Student: The target is a DUF4251 domain-containing protein from Chitinophaga: MKRMIIHVMLFTGLITMGLTTTISAQQKETRAEREAAKAAQVKGWVDAKQYVFVPQSAIPMGGRVVQLTGEFFLSVTKDSLVSYLPYYGRAYTAPMDPSKNSMDFKSKSFDYSTADRKKGGWDITIRPKDNRDVATINLSVSESGYGTLQVTSNSKQPISYNGYLREKKDKKAKNK

The starting design is a 64-residue minibinder: SKEEDIMLQIFFINFNIDSLEVKISAYKKAKKDGDEEATRILRQAVKLFIQFLKIQIKQLKEAL

Computed backbone of the complex, before any changes:
């Protein structure tokens, strides 16, 4: 039996469409409104530089995709990056402390640029200026808030993560 | 569910293909502008991005 990714995608899409079409023209309209509201929300986070990327999986060079179950993140604000990301793959330079084979870092000085994607969403480039190891962080974001993060460093092979953005809640508002 | 996980994998593959197209366009622009350093960096970035896609496609194949 010939198995094609295209046929699987079309078959799955047709089944989902059939179910949603027969049940709710009203739900279709409400869904479109929710999708537009989500896109506006995500755009707001990106423009304000106020969000958290939450990885669901890691994609190391030369390995298999790793599903992530911990509380990992990249937090982005106007004046701060905080990264707590696991690393899987080859390090070019062995760390002095083996427990530090990770993408954990903080930055208070970085370049941040965005570009619109032609099919919707944003491509974000972040370049820390106060970190000797992390060279470039590329974050691609869809209008639905899904994202792909790629981190290039001087000491390790590149790594990619698939995940999503969420709101970064103001700690001052939360504490008071 | 397994169907939701497969659909999410397909979504990311397609999304990352679009990202690859952006990288290729940036490579072509750097080459046209005569920026030899950016051209070399972007060519390597395109090659690495293709490797990331191959890994993700292998994951999808194993899930089916």
């Amino acid at each position: 039996m010939k198995r094609m990714i295209i046929h699987v995608m079309l078959f799955t899409g047709l089944i989902t469409m059939g179910l949603t079409t027969t049940i709710s023209a009203q739900q279709k309209e409400t869904r479109a409104e929710r999708e537009a509201a989500k896109a506006a929300q995500v755009k707001g986070w990106v423009d304000a530089k106020q969000y958290v990327f939450v990885p669901q999986s890691a994609i190391p060079m030369g390995g298999r995709v790793v599903q992530l179950t911990g509380e990992f993140f990249l937090s982005v604000t106007k004046d701060s990056l905080v990264s707590y990301l696991p690393y899987y793959g080859r390090a070019y330079t062995a760390p002095m402390d083996p427990s530090k084979n990770s993408m954990d870092f903080k930055s208070k000085s970085f370049d941040y640029s965005t570009a619109d994607r032609k099919k919707g969403g944003w491509d974000i480039t972040i370049r820390p200026k106060d970190n000797r190891d992390v060279a470039t962080i590329n974050l691609s974001v869809s209008e639905s808030g899904y994202g792909t993060l790629q981190v290039t460093s001087n000491s390790k092979q590149p790594i990619s993560y698939n995940g999503y953005l969420r709101e970064k809640k103001d700690k001052k508002a939360k504490n008071k | 569910s397994k169907e939701e996980d497969i659909m999410l994998q397909i979504f990311f593959i397609n999304f990352n293909i679009d990202s690859l197209e952006v990288k290729i366009s940036a490579y072509k622009k750097a080459k046209k502008d005569g920026d030899e350093e950016a051209t070399r960096i972007l060519r390597q970035a395109v090659k690495l991005f293709i490797q990331f896609l191959k890994i993700q496609i292998k994951q999808l194949k194993e899930a089916l």

Where do they meet?

Tutor: Every structure and binding effect here is inferred by computation, not observed. Two binder helices lie across the target's strands and neighbouring loops. On helix 1, L8, F11 and F12 gather around target Y146, F15 lies against target R117 and the strand at S140 to S142, and N16 hydrogen-bonds to target T148. On helix 2, F52 and I55 cover target I59 and M61. Salt bridges join binder D18 to target K119 and binder E62 to target R64.

Student: What does the binder mutation Q56M do?

Tutor: The modelled interaction gets stronger, and this variant becomes the incumbent, the design that further mutations build on and are compared with. On helix 2, glutamine touches target I59 and hydrogen-bonds to target N162. Methionine keeps only the I59 contact, so a nonpolar neighbour for that isoleucine may be worth more than the bond.

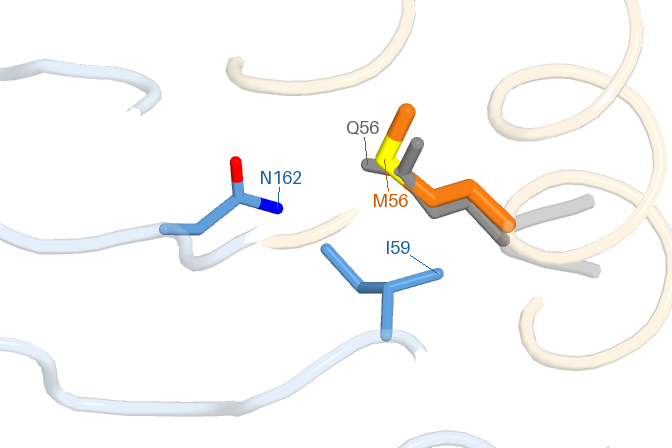
Q56M beside target I59 and N162, with the old side chain gray, the new one orange and target residues blue. In every panel, a dashed line is a polar contact in that particular model; only those that persist from model to model count as bonds in the text.

Student: And F15Y, on helix 1?

Tutor: It makes the modelled interaction much weaker. Tyrosine still lies against target R117, S140, V141 and S142, bonds to R117, and adds hydrogen bonds to the backbone of V141 and S142. Those contacts don't explain the loss, though fitting the hydroxyl against the strand might cost more than its bonds repay.

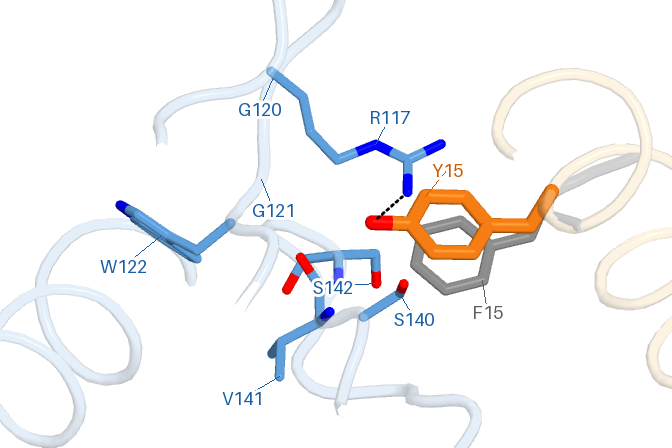
F15Y with target R117, S140, V141 and S142.

Student: How about the same substitution one turn earlier, F12Y?

Tutor: The modelled interaction gets weaker. Phenylalanine nestles against target Y146, N162 and G163. Tyrosine keeps N162 and hydrogen-bonds to the target's own Q56 and the G163 backbone, but leaves Y146. The polar bonds seem a poor exchange for the original seating of the ring.

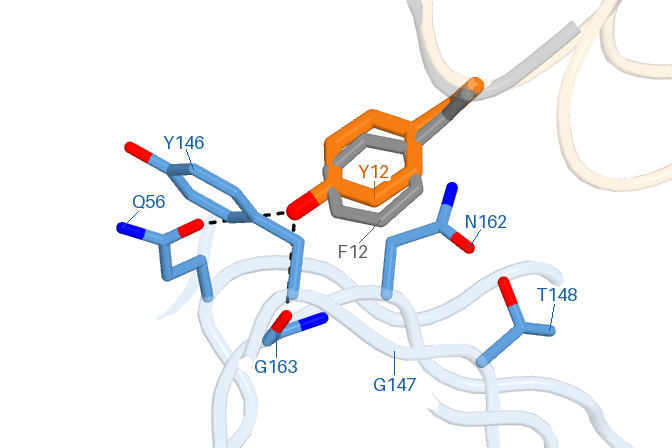
F12Y among target Q56, Y146, N162 and G163.

Student: What comes of V22T?

Tutor: The modelled interaction stays about the same, so the incumbent keeps valine. Either side chain only grazes target D123 from helix 1, which probably leaves the added hydroxyl little to do.

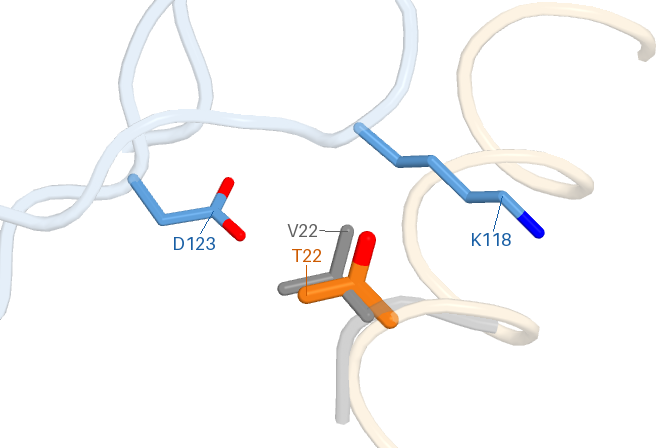
V22T near target K118 and D123.

Student: What if S19Q lengthens a polar side chain?

Tutor: Predicted strength hardly moves, and serine stays. Both residues hydrogen-bond to target R117. Elsewhere, binder F12, D18 and L48 pick up contacts with target G147, K119 and M61 respectively, while binder M56 leaves target I59, with no evident net benefit.

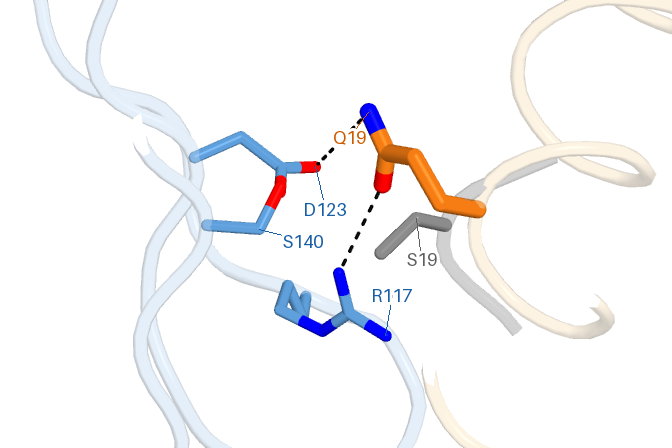
S19Q with target R117, D123 and S140.

Student: How does D18F fare?

Tutor: This step weakens the modelled interaction. Aspartate forms a salt bridge with target K119, whereas phenylalanine rests against K119 and R117 without complementing their charges. Binder F15 gains contact with target T148 but loses its backbone hydrogen bond to R117. This basic patch appears to prefer an acidic partner.

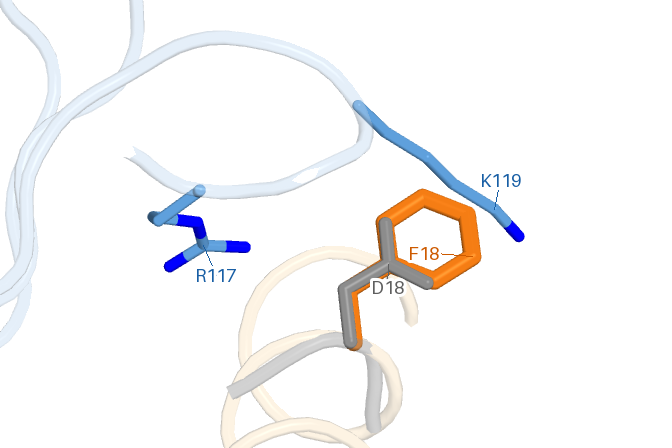
D18F beside target R117 and K119.

Student: And F12M?

Tutor: The modelled interaction becomes much weaker. Methionine reaches target G147 and N162 but gives up Y146 and G163, and an added contact between binder D18 and target K119 doesn't compensate. A flexible chain presumably cannot reproduce the ring's broad, flat face.

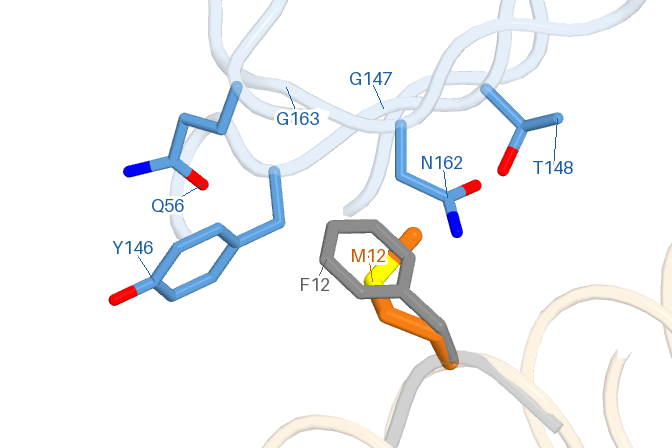
F12M among target Y146, G147, N162 and G163.

Student: Over on helix 2, what about F49N?

Tutor: The modelled interaction is essentially unchanged, and the mutation is not kept. Phenylalanine leans on target Q150, while asparagine finds no lasting partner. Binder F12 also gains target G147. The ring at 49 apparently contributes little.

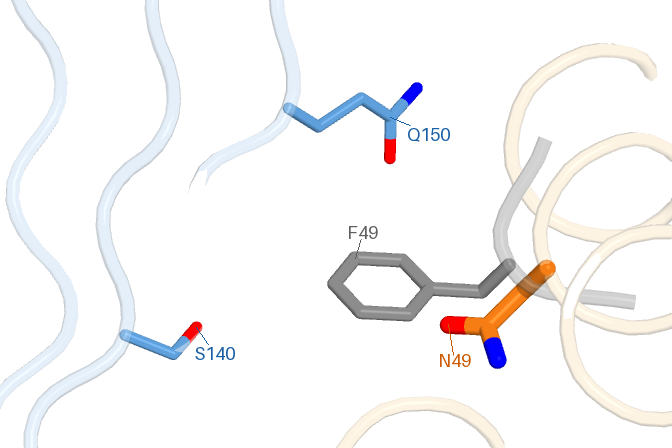
F49N near target S140 and Q150.

Student: What does F12L do?

Tutor: It leaves the modelled interaction much weaker. Like methionine, leucine touches target G147 and N162 and misses Y146 and G163. Binder F11 also shifts from target Y146 to S142. Hydrophobicity alone seems insufficient at position 12.

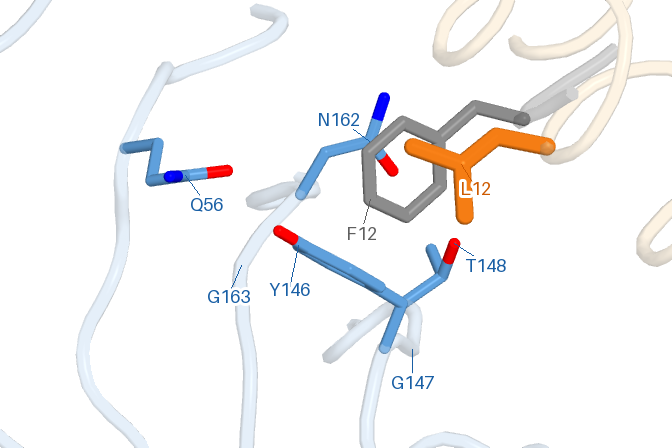
F12L with target Y146, G147, N162 and G163.

Student: And L48N?

Tutor: The modelled interaction gets stronger, so the incumbent now carries Q56M and L48N. Leucine on helix 2 touches target P158, while asparagine lies against M61 in another target loop. Binder F12, D18 and I55 gain contacts with target G147, K119 and R64 respectively, and binder M56 loses target I59. Asparagine makes no hydrogen bond to the target, so the benefit may come from how the whole binder settles.

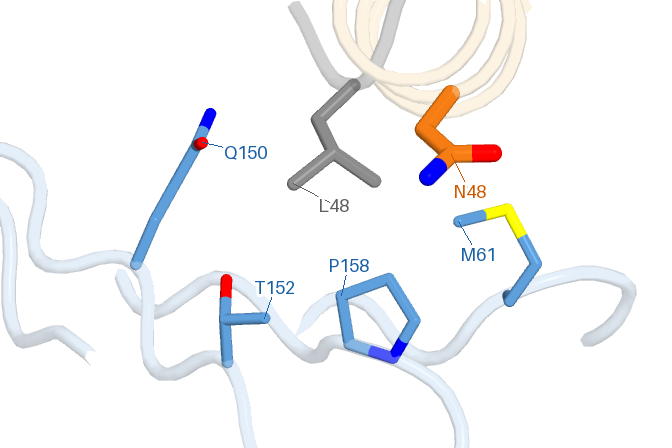
L48N near target M61 and P158.

Student: From that incumbent, what does Q59S change?

Tutor: The modelled interaction holds about level, and glutamine stays. Serine still touches target V65, suggesting that this loop contact doesn't need a long side chain. Binder F52 and I55 gain target P60 and G62, and binder Q51 bonds to the backbone of target M61, without a clear payoff.

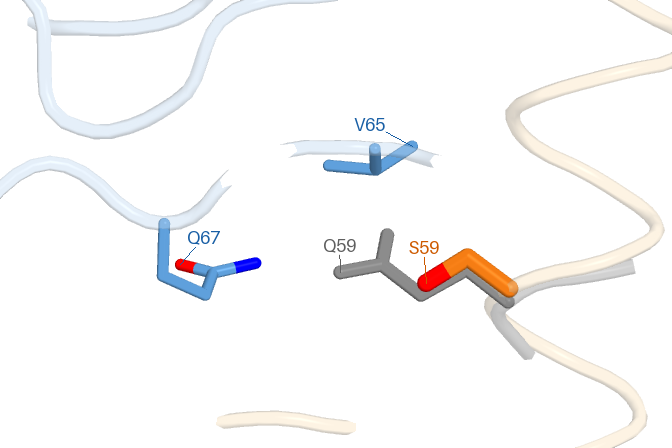
Q59S beside target V65 and Q67.

Student: What about introducing a charge with S19D?

Tutor: There is no real change in predicted strength, so it is left out. Serine's hydrogen bond to target R117 becomes a salt bridge, and aspartate also bonds to target S140. However, it sits close to the negative target D123, and repulsion may cancel the gains.

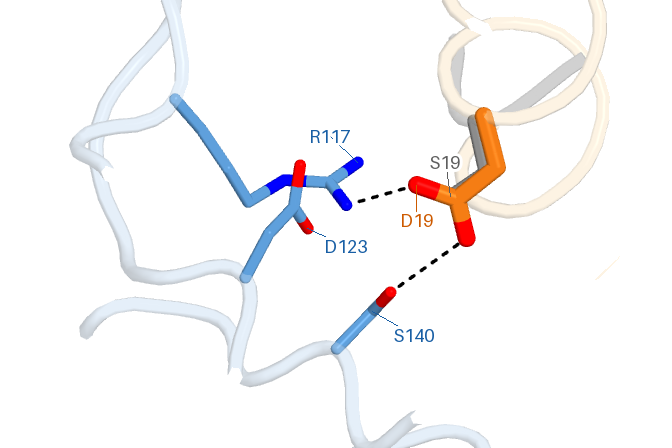
S19D among target R117, D123 and S140.

Student: And a larger ring, with F11W?

Tutor: The modelled interaction is about as strong as before, and F11 remains. Tryptophan keeps the contact with target Y146 and extends to S142, while binder F15 gains target G147. Covering more surface here brings no apparent advantage.

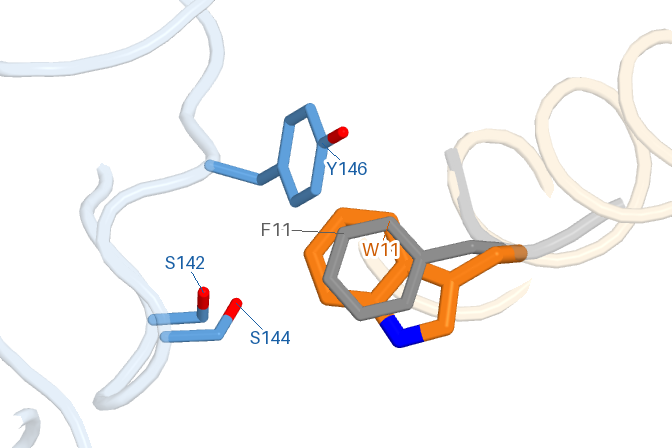
F11W near target S142, S144 and Y146.

Student: How does F15D turn out?

Tutor: The modelled interaction stays roughly the same, and the incumbent stands. The ring's packing along target S140 to S142 disappears, but aspartate keeps the backbone hydrogen bond to target R117 and adds a salt bridge with it. Binder S19 gains a bond to target S140, while binder D18 loses its bridge to target K119. Charge pairing may substitute for packing here, so tyrosine's poor result doesn't mean that only phenylalanine fits.

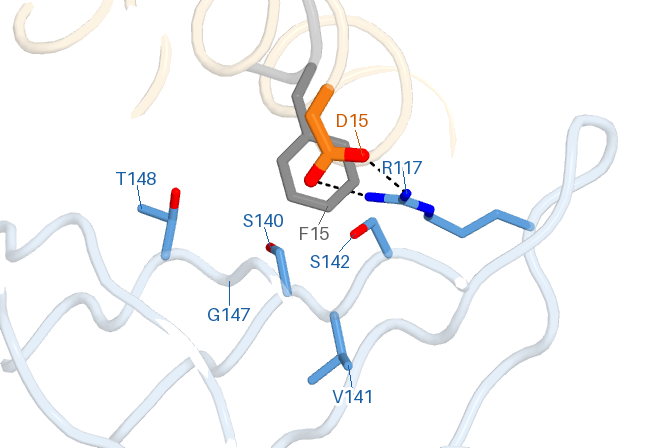
F15D with target R117, S140, V141 and S142.

Student: Then what about F12D?

Tutor: The modelled interaction gets much weaker. Aspartate touches and hydrogen-bonds to target Y146 but abandons G147, N162 and G163. Binder L8 loses Y146 and binder N16 loses target T148, as binder F15 takes up contact with both. Removing the ring seems to disturb its neighbours too.

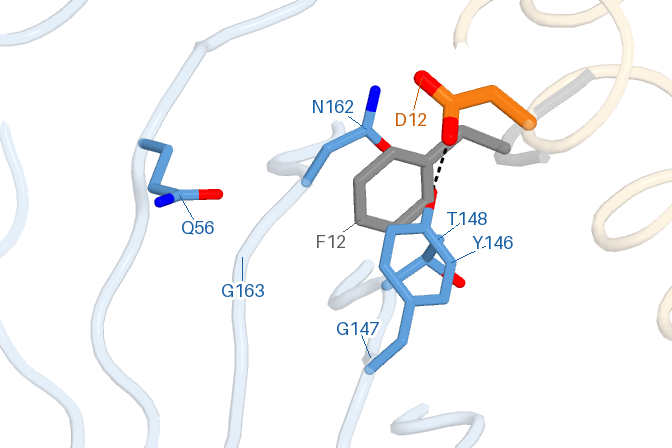
F12D among target Y146, G147, T148, N162 and G163.

Student: And F12S?

Tutor: That gives a weaker modelled interaction. Serine trades all the ring's packing for a hydrogen bond to target Y146, and binder L8 and N16 lose the same contacts as with aspartate. Being uncharged may make it less costly than aspartate, but the contacts don't explain why it also does less harm than leucine or methionine.

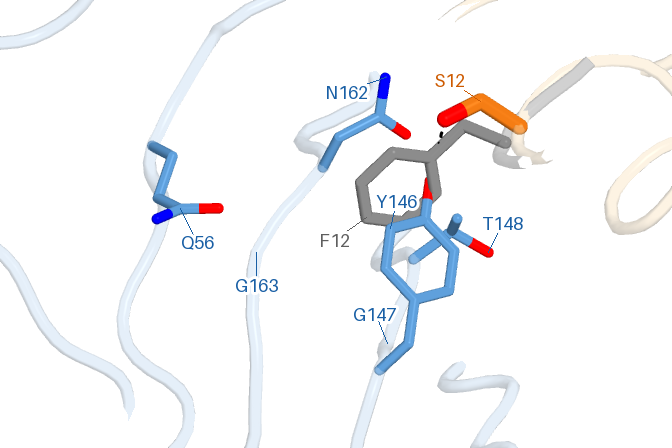
F12S with target Y146, G147, T148, N162 and G163.

Student: What happens with F12K?

Tutor: The modelled interaction is much weaker. The prediction cannot place this variant reliably, so its contacts are unknown. A long, charged side chain is plausibly ill suited to the surface that phenylalanine covers at target Y146, G147, N162 and G163.

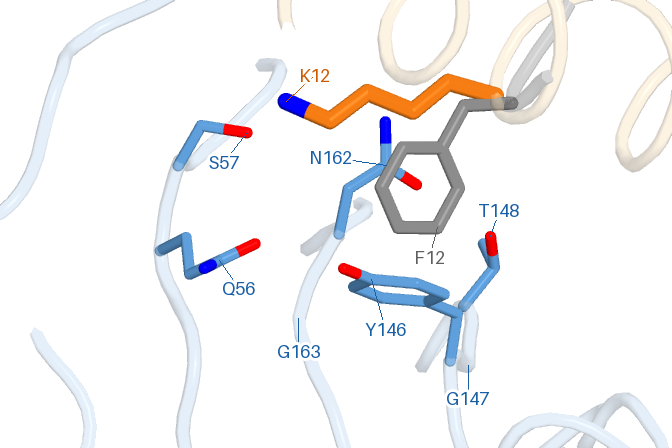
F12K laid onto the incumbent's pose, near target Y146, G147, N162 and G163.

Student: And F49Q?

Tutor: The modelled interaction gets stronger, and the mutation joins the incumbent. Where phenylalanine rests on target Q150, glutamine hydrogen-bonds to it. Binder K23 also gains a bond to Q150, and binder Q51 to the backbone of target M61. Glutamine's extra methylene may supply reach that asparagine lacks, although F49N belongs to an earlier incumbent, without L48N.

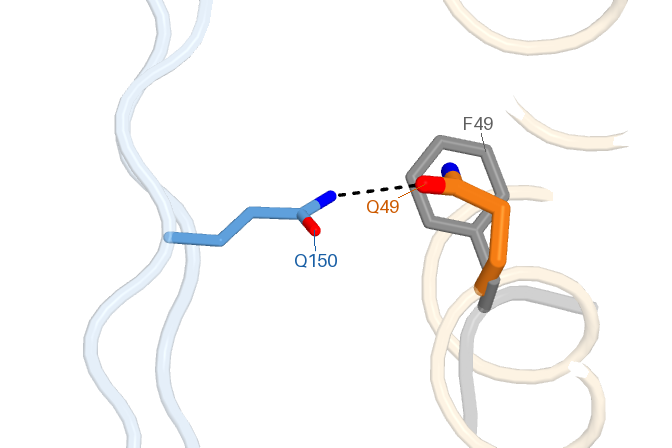
F49Q beside target Q150.

Student: Which design is best overall?

Tutor: The one carrying Q56M, L48N and F49Q, whose modelled interaction is much stronger than the starting design's and whose interface is predicted with confidence: SKEEDIMLQIFFINFNIDSLEVKISAYKKAKKDGDEEATRILRQAVKNQIQFLKIMIKQLKEAL

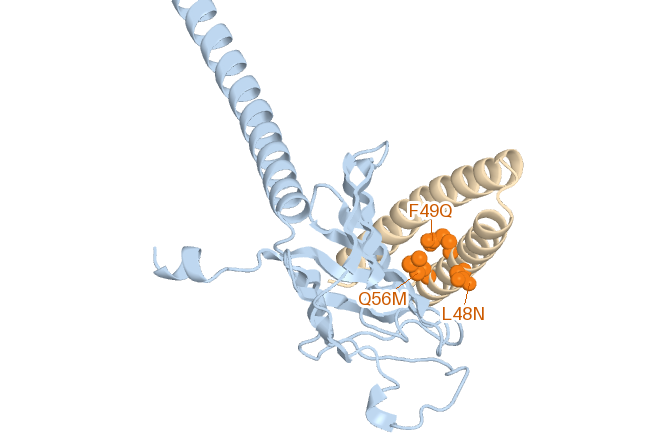
The whole final complex, with the target pale blue, the binder pale orange and the side chains that differ from the start as orange spheres.

Student: So what does this target want from a binder?

Tutor: The predictions favor phenylalanine at binder position 12 above all, spanning target Y146, G147, N162 and G163, with binder L8 and F11 alongside and N16 bonded to target T148. They prefer aspartate to phenylalanine at 18, facing target K119. Position 15 accepts either phenylalanine for packing or aspartate for pairing with target R117.

On helix 2, they favor methionine at 56, asparagine at 48 beside target M61, and glutamine at 49 for target Q150, though M56 has no steady target contact in the final model. Binder F52 and I55 cover the nonpolar patch at target I59 and M61, and binder E62 pairs with target R64, but no step tests those three.

The changes to avoid are tyrosine at 15, phenylalanine at 18 and every replacement tried at 12. Those tried at 11, 19, 22 and 59 make little predicted difference, so an extra contact or hydrogen bond is not by itself a reason to expect stronger binding.